Side-chain replacements in an antibody Fv designed against a cyanobacterial bacteriocin

The target was a bacteriocin from Cyanophyceae, possibly a single domain of the full protein. The site on it was mostly helical, with an intervening loop, and presented a mixture of charged, polar and aromatic side chains.

Target sequence: MDKQKLLSSARSFGAEARANQRSSFMTKDDREDLIHTAGVAKWGDLPEELRDGLQAAWNEGFEAESKTYFS

Starting Fv: VH: EVQLVESGPALVKPTQTLTLTCSFSGFSLSTAGVSLSWIRQPPGKALEWLALIGYSPNYQYITYSSSLKTRLTISKDTSKSQVVLTMTNMDPVDTATYYCARLSLFPGSSYYAFDLWGRGTLVTVSS VL: QPVLTQPPSASGTPGQRVTISCSGSSSKILIVRSSWYQQVPGTAPKLLIYGSNKRPSGVPDRFSGSKSATSASLAISGLQSEDEADYYCAAADVSPPLATVFGGGTKLTVL

This is the structural model for those sequences.
Amino acid sequence: MDKQKLLSSARSFGAEARANQRSSFMTKDDREDLIHTAGVAKWGDLPEELRDGLQAAWNEGFEAESKTYFS
Amino acid sequence: EVQLVESGPALVKPTQTLTLTCSFSGFSLSTAGVSLSWIRQPPGKALEWLALIGYSPNYQYITYSSSLKTRLTISKDTSKSQVVLTMTNMDPVDTATYYCARLSLFPGSSYYAFDLWGRGTLVTVSS
Amino acid sequence: QPVLTQPPSASGTPGQRVTISCSGSSSKILIVRSSWYQQVPGTAPKLLIYGSNKRPSGVPDRFSGSKSATSASLAISGLQSEDEADYYCAAADVSPPLATVFGGGTKLTVL
């Protein structure tokens, strides 16, 4: 499990969500793609600290993309 | 019937500004998850993404190719169901077929793809 | 400048399975959500695969996609003469502001 790759992916999903959707929440598809990359069967198989970090990274990507539209 | 139709000049001289219009029907750009892009293809070469204009009323959903950003402007005219691209300072290397394409969110998912393309319009830049 | 790399050509005989790869030059390219397009010469591109492995309505099930963290692949099984075309992958470059990147294209010849 490459934690830095997972965090980078979550950040990327957040940026994509902002660019293409109005949703401010990680989606089921976001989580499914992350567990696939992590090599686990379900979201709950990830350590809680990692799940929280992935949500935070997702939010960072969303906010970074948002700033490009309001400057 | 859902379609996209590109229109504009077939021939442009170097240094002139190109203006292309994409007329769309059978759907709305006011729908969340729907955007329009311009994509070009020089003869015998690869597709190149140029710009995207997104969901209304979020008109701040405009993005451009980083290498062409200073030459491109995309806008929409909702009263005419049209999206307009302008490209300044045209050069013979800009000779290409220019496509309008719809980027859509697939229902029940978070995945986007260009699910509808116009037939394209060839723009030749020559003296 | 991020790029998506595809082999410039591929070939197969009718009935065979052919795969076409797509790899990103940067971790900023969202390859796990790539899409694939078929372009018959002289026509506009047509969507084959979205979300790296999902098929829209109307696309034959002999077209399939797969992904890894750094690459995507299009597979065409039961190859037919009508499959002779150019194939492009695309993915988002998520460097702000988000942009789309197309691969260089693969010319598929059916022998």

All structures and binding outcomes described here were predicted by a computer model, and none was measured. Residues are numbered sequentially along each chain, without an antibody numbering scheme. Binder residues carry the prefix VH or VL, and unprefixed residues belong to the target. Each trial was made on, and compared with, the best design so far, called the template.

Trial 1. VH Y55H + VH S110R was predicted to diminish binding. In the template, VH S110 in CDR-H3 lay against D29, hydrogen-bonded to it through the backbone and also bonded to T27. VH Y55 in CDR-H2 only grazed R22. The variant could not be placed reliably on the target. Arginine may have been too long for the serine's niche despite the acidic neighbour, but neither replacement was tested alone. Both were dropped.

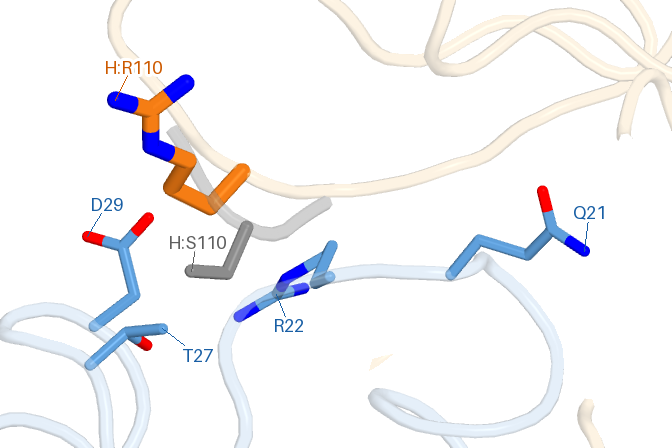
VH S110R beside target Q21, R22, T27 and D29, with the old side chain in gray, the new one in orange and target residues in blue. In every panel, a dashed line is a polar contact in that particular model; the description keeps to bonds found in a majority of the models.

Trial 2. VH G108L + VL R33S greatly diminished predicted binding and was discarded. VL R33 in CDR-L1 had formed salt bridges with E16, D30 and D33, rested on F13 and hydrogen-bonded to the D29 backbone. VH G108 had merely brushed D29. No dependable complex emerged. Serine lacks the charge and reach to serve that acidic cluster, although the added leucine could also have contributed.

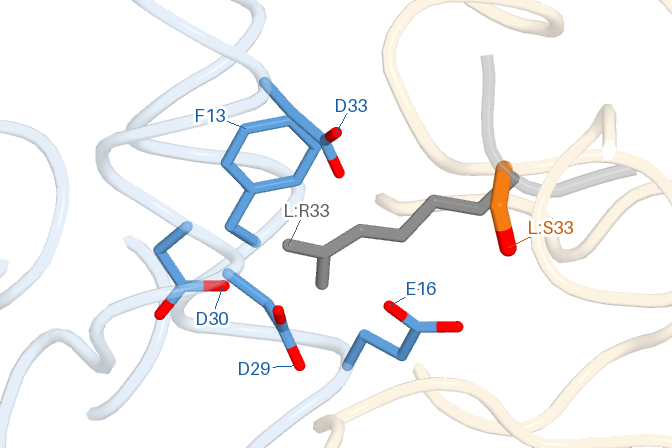
VL R33S, laid onto the earlier design's pose, with target F13, E16, D29, D30 and D33.

Trial 3. VL S52A + VL P96R left predicted binding about the same, and the template was retained. VL position 52 in CDR-L2 made no lasting contact in either form. VL P96 in CDR-L3 had touched A64, whereas the arginine found no stable partner. Contacts elsewhere were both gained and lost, with no evident net effect.

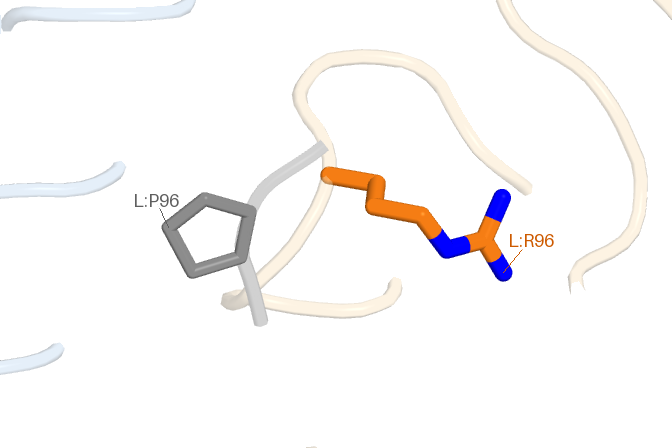
VL P96R, with the old binder laid onto the new pose and no target residue near enough to draw.

Trial 4. For VH S110N + VH Y111I, binding was predicted to diminish sharply, and the pair was rejected. VH Y111 had lain against D29 and D33 and hydrogen-bonded to D33, next to the bonds made by VH S110. Isoleucine has no hydrogen-bonding group on its side chain, and asparagine is larger than serine. The modelled placement was too uncertain to show which mattered more.

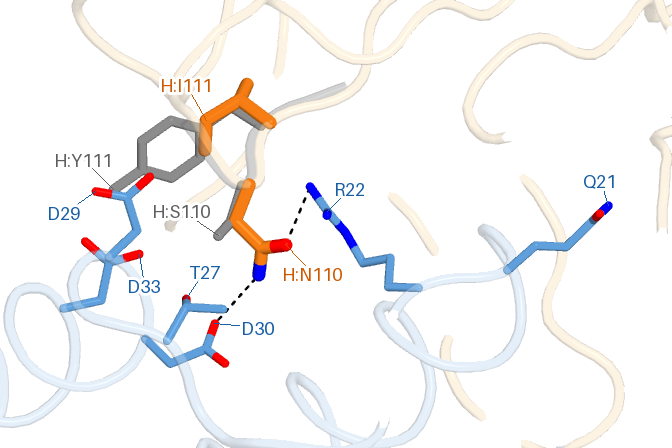
VH S110N + VH Y111I with target Q21, R22, T27, D29, D30 and D33.

Trial 5. VL V32I was predicted to boost binding. The valine in CDR-L1 had contacted F13, and isoleucine kept that contact while also reaching D33. Its extra carbon probably filled a small gap without changing the branched, nonpolar character of the position. This variant became the template.

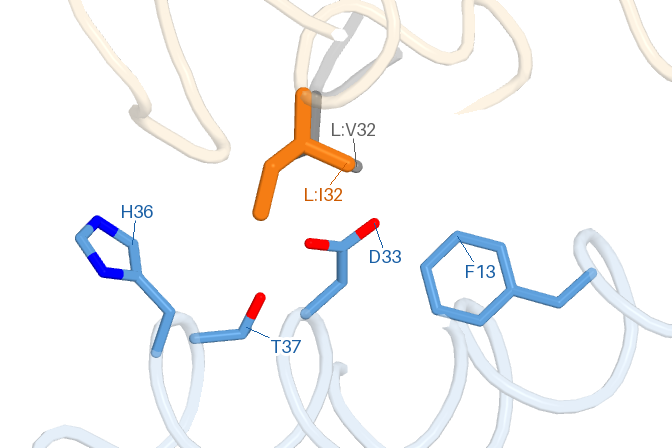
VL V32I with target F13, D33, H36 and T37.

Trial 6. VH Y59F made little difference to predicted binding and was not kept. The tyrosine in CDR-H2 had hydrogen-bonded to R18 and touched F70. Phenylalanine, lacking the hydroxyl, lost the bond but lay against R18, Y69 and F70. Broader packing may have offset the lost polar contact.

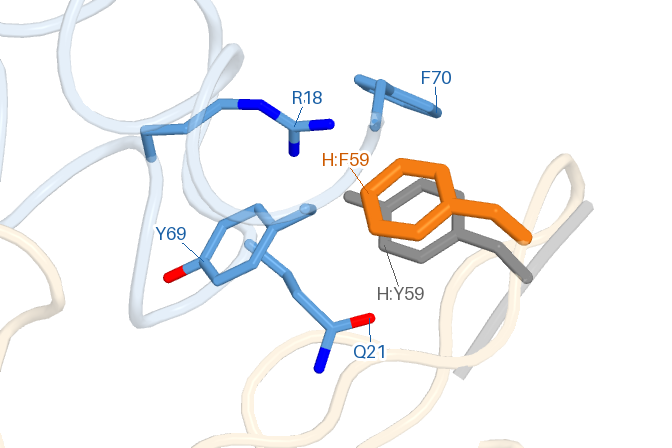
VH Y59F with target R18, Q21, Y69 and F70.

Trial 7. With VH Y55T, predicted binding was essentially unchanged, so the template stood. In this template the backbone of VH Y55 hydrogen-bonded to Q21, while threonine made no persistent contact. Neither that bond nor the aromatic ring appeared to contribute much.

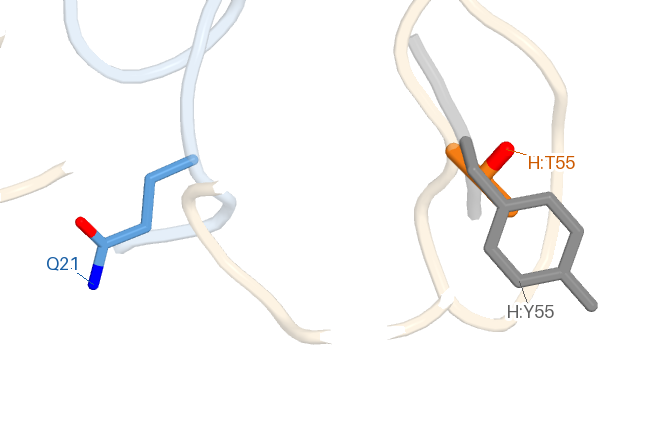
VH Y55T beside target Q21.

Trial 8. VH G108Y + VH S110P was predicted to diminish binding severely and was set aside. Both positions had lain near D29, and the variant had no trustworthy bound arrangement. Proline has neither a hydroxyl nor a backbone NH, so it would probably forfeit the serine's bonds to T27 and D29. Replacing the flexible glycine may also have distorted CDR-H3.

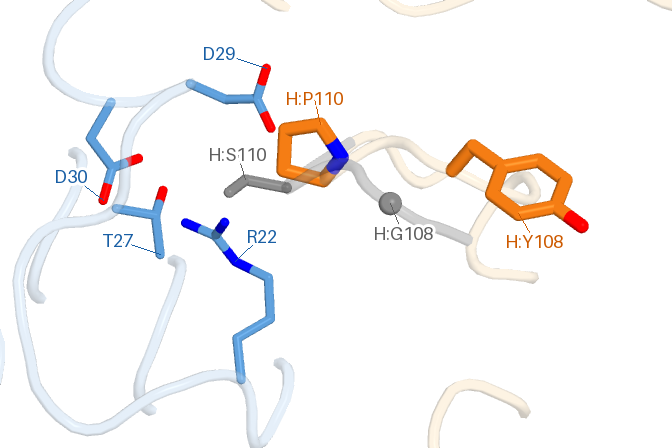
VH G108Y + VH S110P with target R22, T27, D29 and D30.

Trial 9. VH Y111D strongly diminished computed binding and was not carried forward. The tyrosine's packing against D29 and D33 and its hydrogen bond to D33 disappeared, and aspartate established nothing in their place. A new bond from VH S110 to D29 did not compensate. The short carboxylate probably suffered both from lost reach and from repulsion by the target's aspartates.

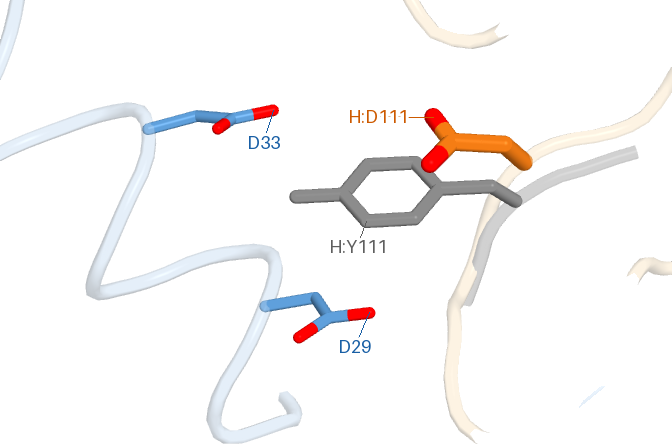
VH Y111D with target D29 and D33.

Trial 10. Predicted binding held steady with VH S56G, and the template was left as it was. Serine and glycine at this CDR-H2 position both hydrogen-bonded to Q21 through their backbone, which may explain why the side chain was dispensable.

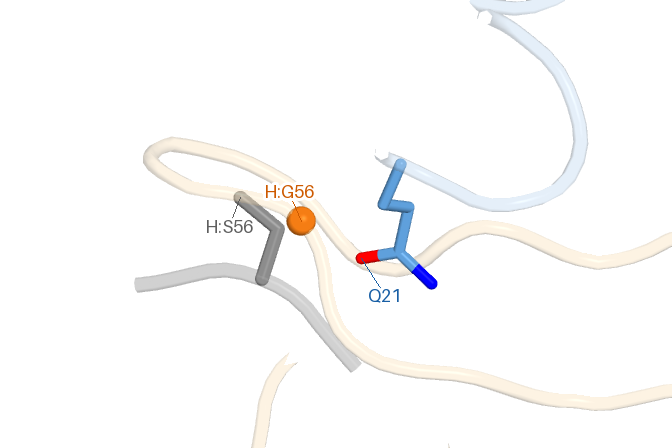
VH S56G beside target Q21.

Trial 11. VH Y61H boosted predicted binding and entered the template. Like the tyrosine it replaced in CDR-H2, histidine hydrogen-bonded to the A19 backbone and sat against A19, Q21 and Y69. Elsewhere, VL R33 regained its bond to the D29 backbone. The smaller ring may have let the Fv settle differently, but the local contacts did not explain the gain.

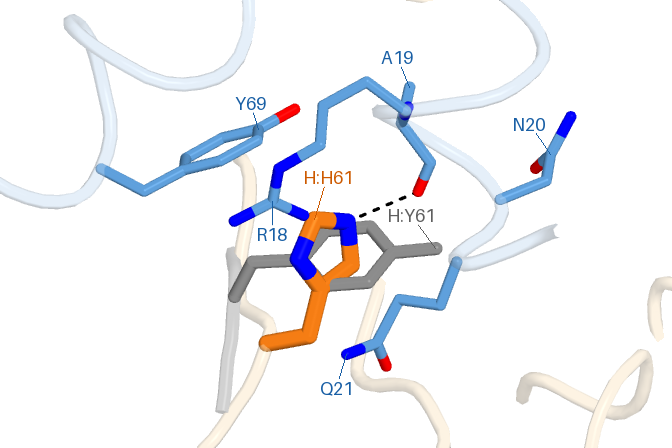
VH Y61H with target R18, A19, N20, Q21 and Y69.

Trial 12. VL R33Q was predicted to diminish binding by a large margin, and arginine was retained. Glutamine is long and polar but neutral, so it could not reproduce the salt bridges to E16, D30 and D33, and no reliable complex was obtained. This single replacement isolated the position as trial 2 had not, and suggested that the acidic cluster needed a positive partner.

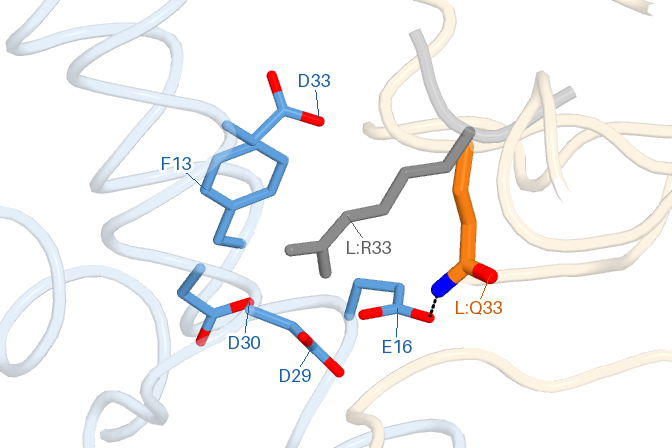
VL R33Q with target F13, E16, D29, D30 and D33.

Trial 13. VH Y59F + VL P96R gave a predicted boost in binding, and both replacements were adopted. VH position 59 exchanged its contact with F70 for packing against R18, Q21 and Y69. VL P96 had only skimmed A64, E65 and T68, and the arginine again had no regular partner. VH H61 traded its bond to the A19 backbone for bonds to E65 and Y69, VL L30 shifted from E16 to S12, and VL R33 lost its bond to the D29 backbone. Neither replacement had helped in trials 3 and 6, so the benefit may have depended on their pairing or on the altered template, perhaps on nearby VH H61.

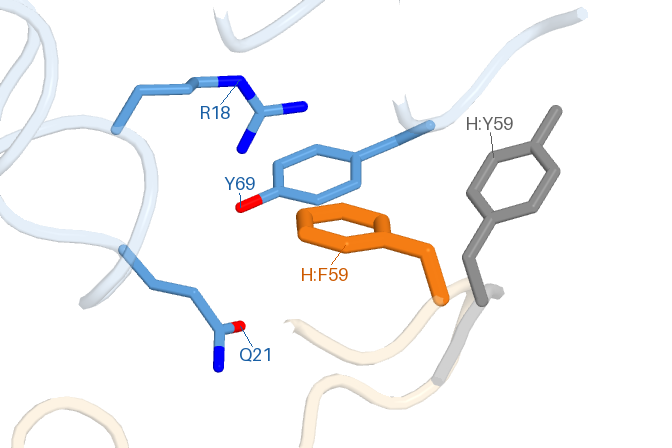
VH Y59F, with the old binder laid onto the new pose, beside target R18, Q21 and Y69.

Trial 14. VH S110W markedly diminished predicted binding and was rejected. Serine had hydrogen-bonded to R22 and T27 and, through its backbone, to D29. Tryptophan leaned on R22 and T27 but made none of those bonds. Bulk appeared to be a poor substitute for close polar contacts, in keeping with the losses in trials 1, 4 and 8, which also replaced this serine.

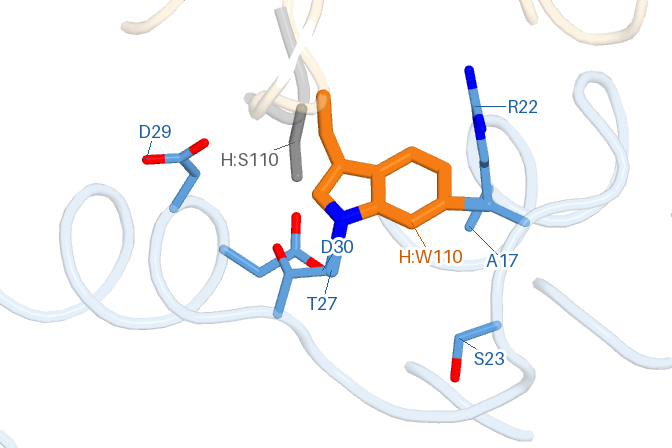
VH S110W with target A17, R22, S23, T27, D29 and D30.

Trial 15. VH S56Y + VL V94A was predicted to boost binding, and the pair was kept. VH S56 had by then made only marginal contact with Q21, whereas tyrosine packed against it and hydrogen-bonded to the A19 backbone. VL position 94 kept its backbone bond to S12. Elsewhere, VL S27 came against K5 and VL P97 lost contact with E16. The tyrosine's new contacts offered a plausible explanation, but the replacements were not tested separately.

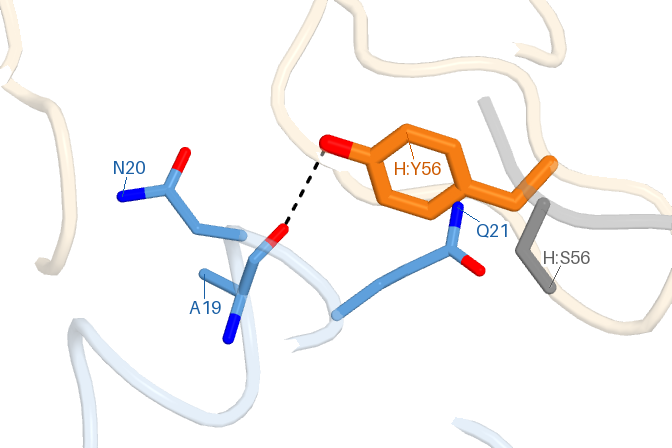
VH S56Y with target A19, N20 and Q21.

The design from trial 15 was the best overall, carrying VH S56Y + VH Y59F + VH Y61H + VL V32I + VL V94A + VL P96R. It was predicted to bind far better than the starting Fv, and its interface was modelled with confidence.

Final Fv: VH: EVQLVESGPALVKPTQTLTLTCSFSGFSLSTAGVSLSWIRQPPGKALEWLALIGYYPNFQHITYSSSLKTRLTISKDTSKSQVVLTMTNMDPVDTATYYCARLSLFPGSSYYAFDLWGRGTLVTVSS VL: QPVLTQPPSASGTPGQRVTISCSGSSSKILIIRSSWYQQVPGTAPKLLIYGSNKRPSGVPDRFSGSKSATSASLAISGLQSEDEADYYCAAADASRPLATVFGGGTKLTVL

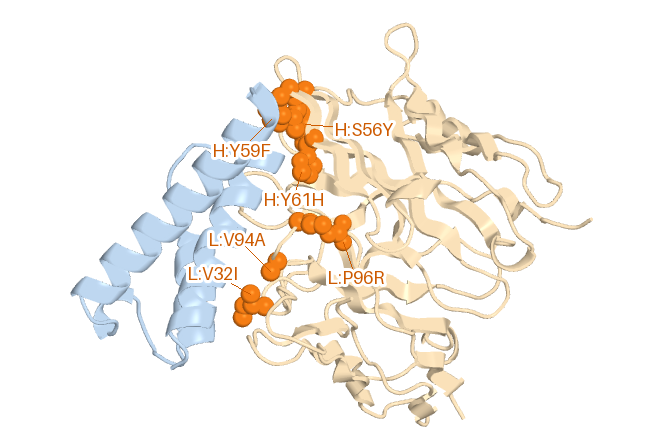
The whole final complex, with the target in pale blue, the binder in pale orange and side chains that differ from the start as orange spheres.

Taken together, the predictions favored a binder that complemented the target's acidic patch of E16, D29, D30 and D33. That meant a long, positive arginine at VL 33, a small hydrogen-bonding serine at VH 110 and a tyrosine at VH 111 that both packed and bonded. Around this core, they favored isoleucine at VL 32 against F13 and D33, and histidine at VH 61 near A19, E65 and Y69. Aromatic rings at VH 56 and VH 59, facing the surface around Q21, also featured in the best design, though each gained only as part of a pair. The changes to avoid, by these predictions, were removing the charge at VL 33, putting a bulky residue at VH 110 and placing an acid at VH 111.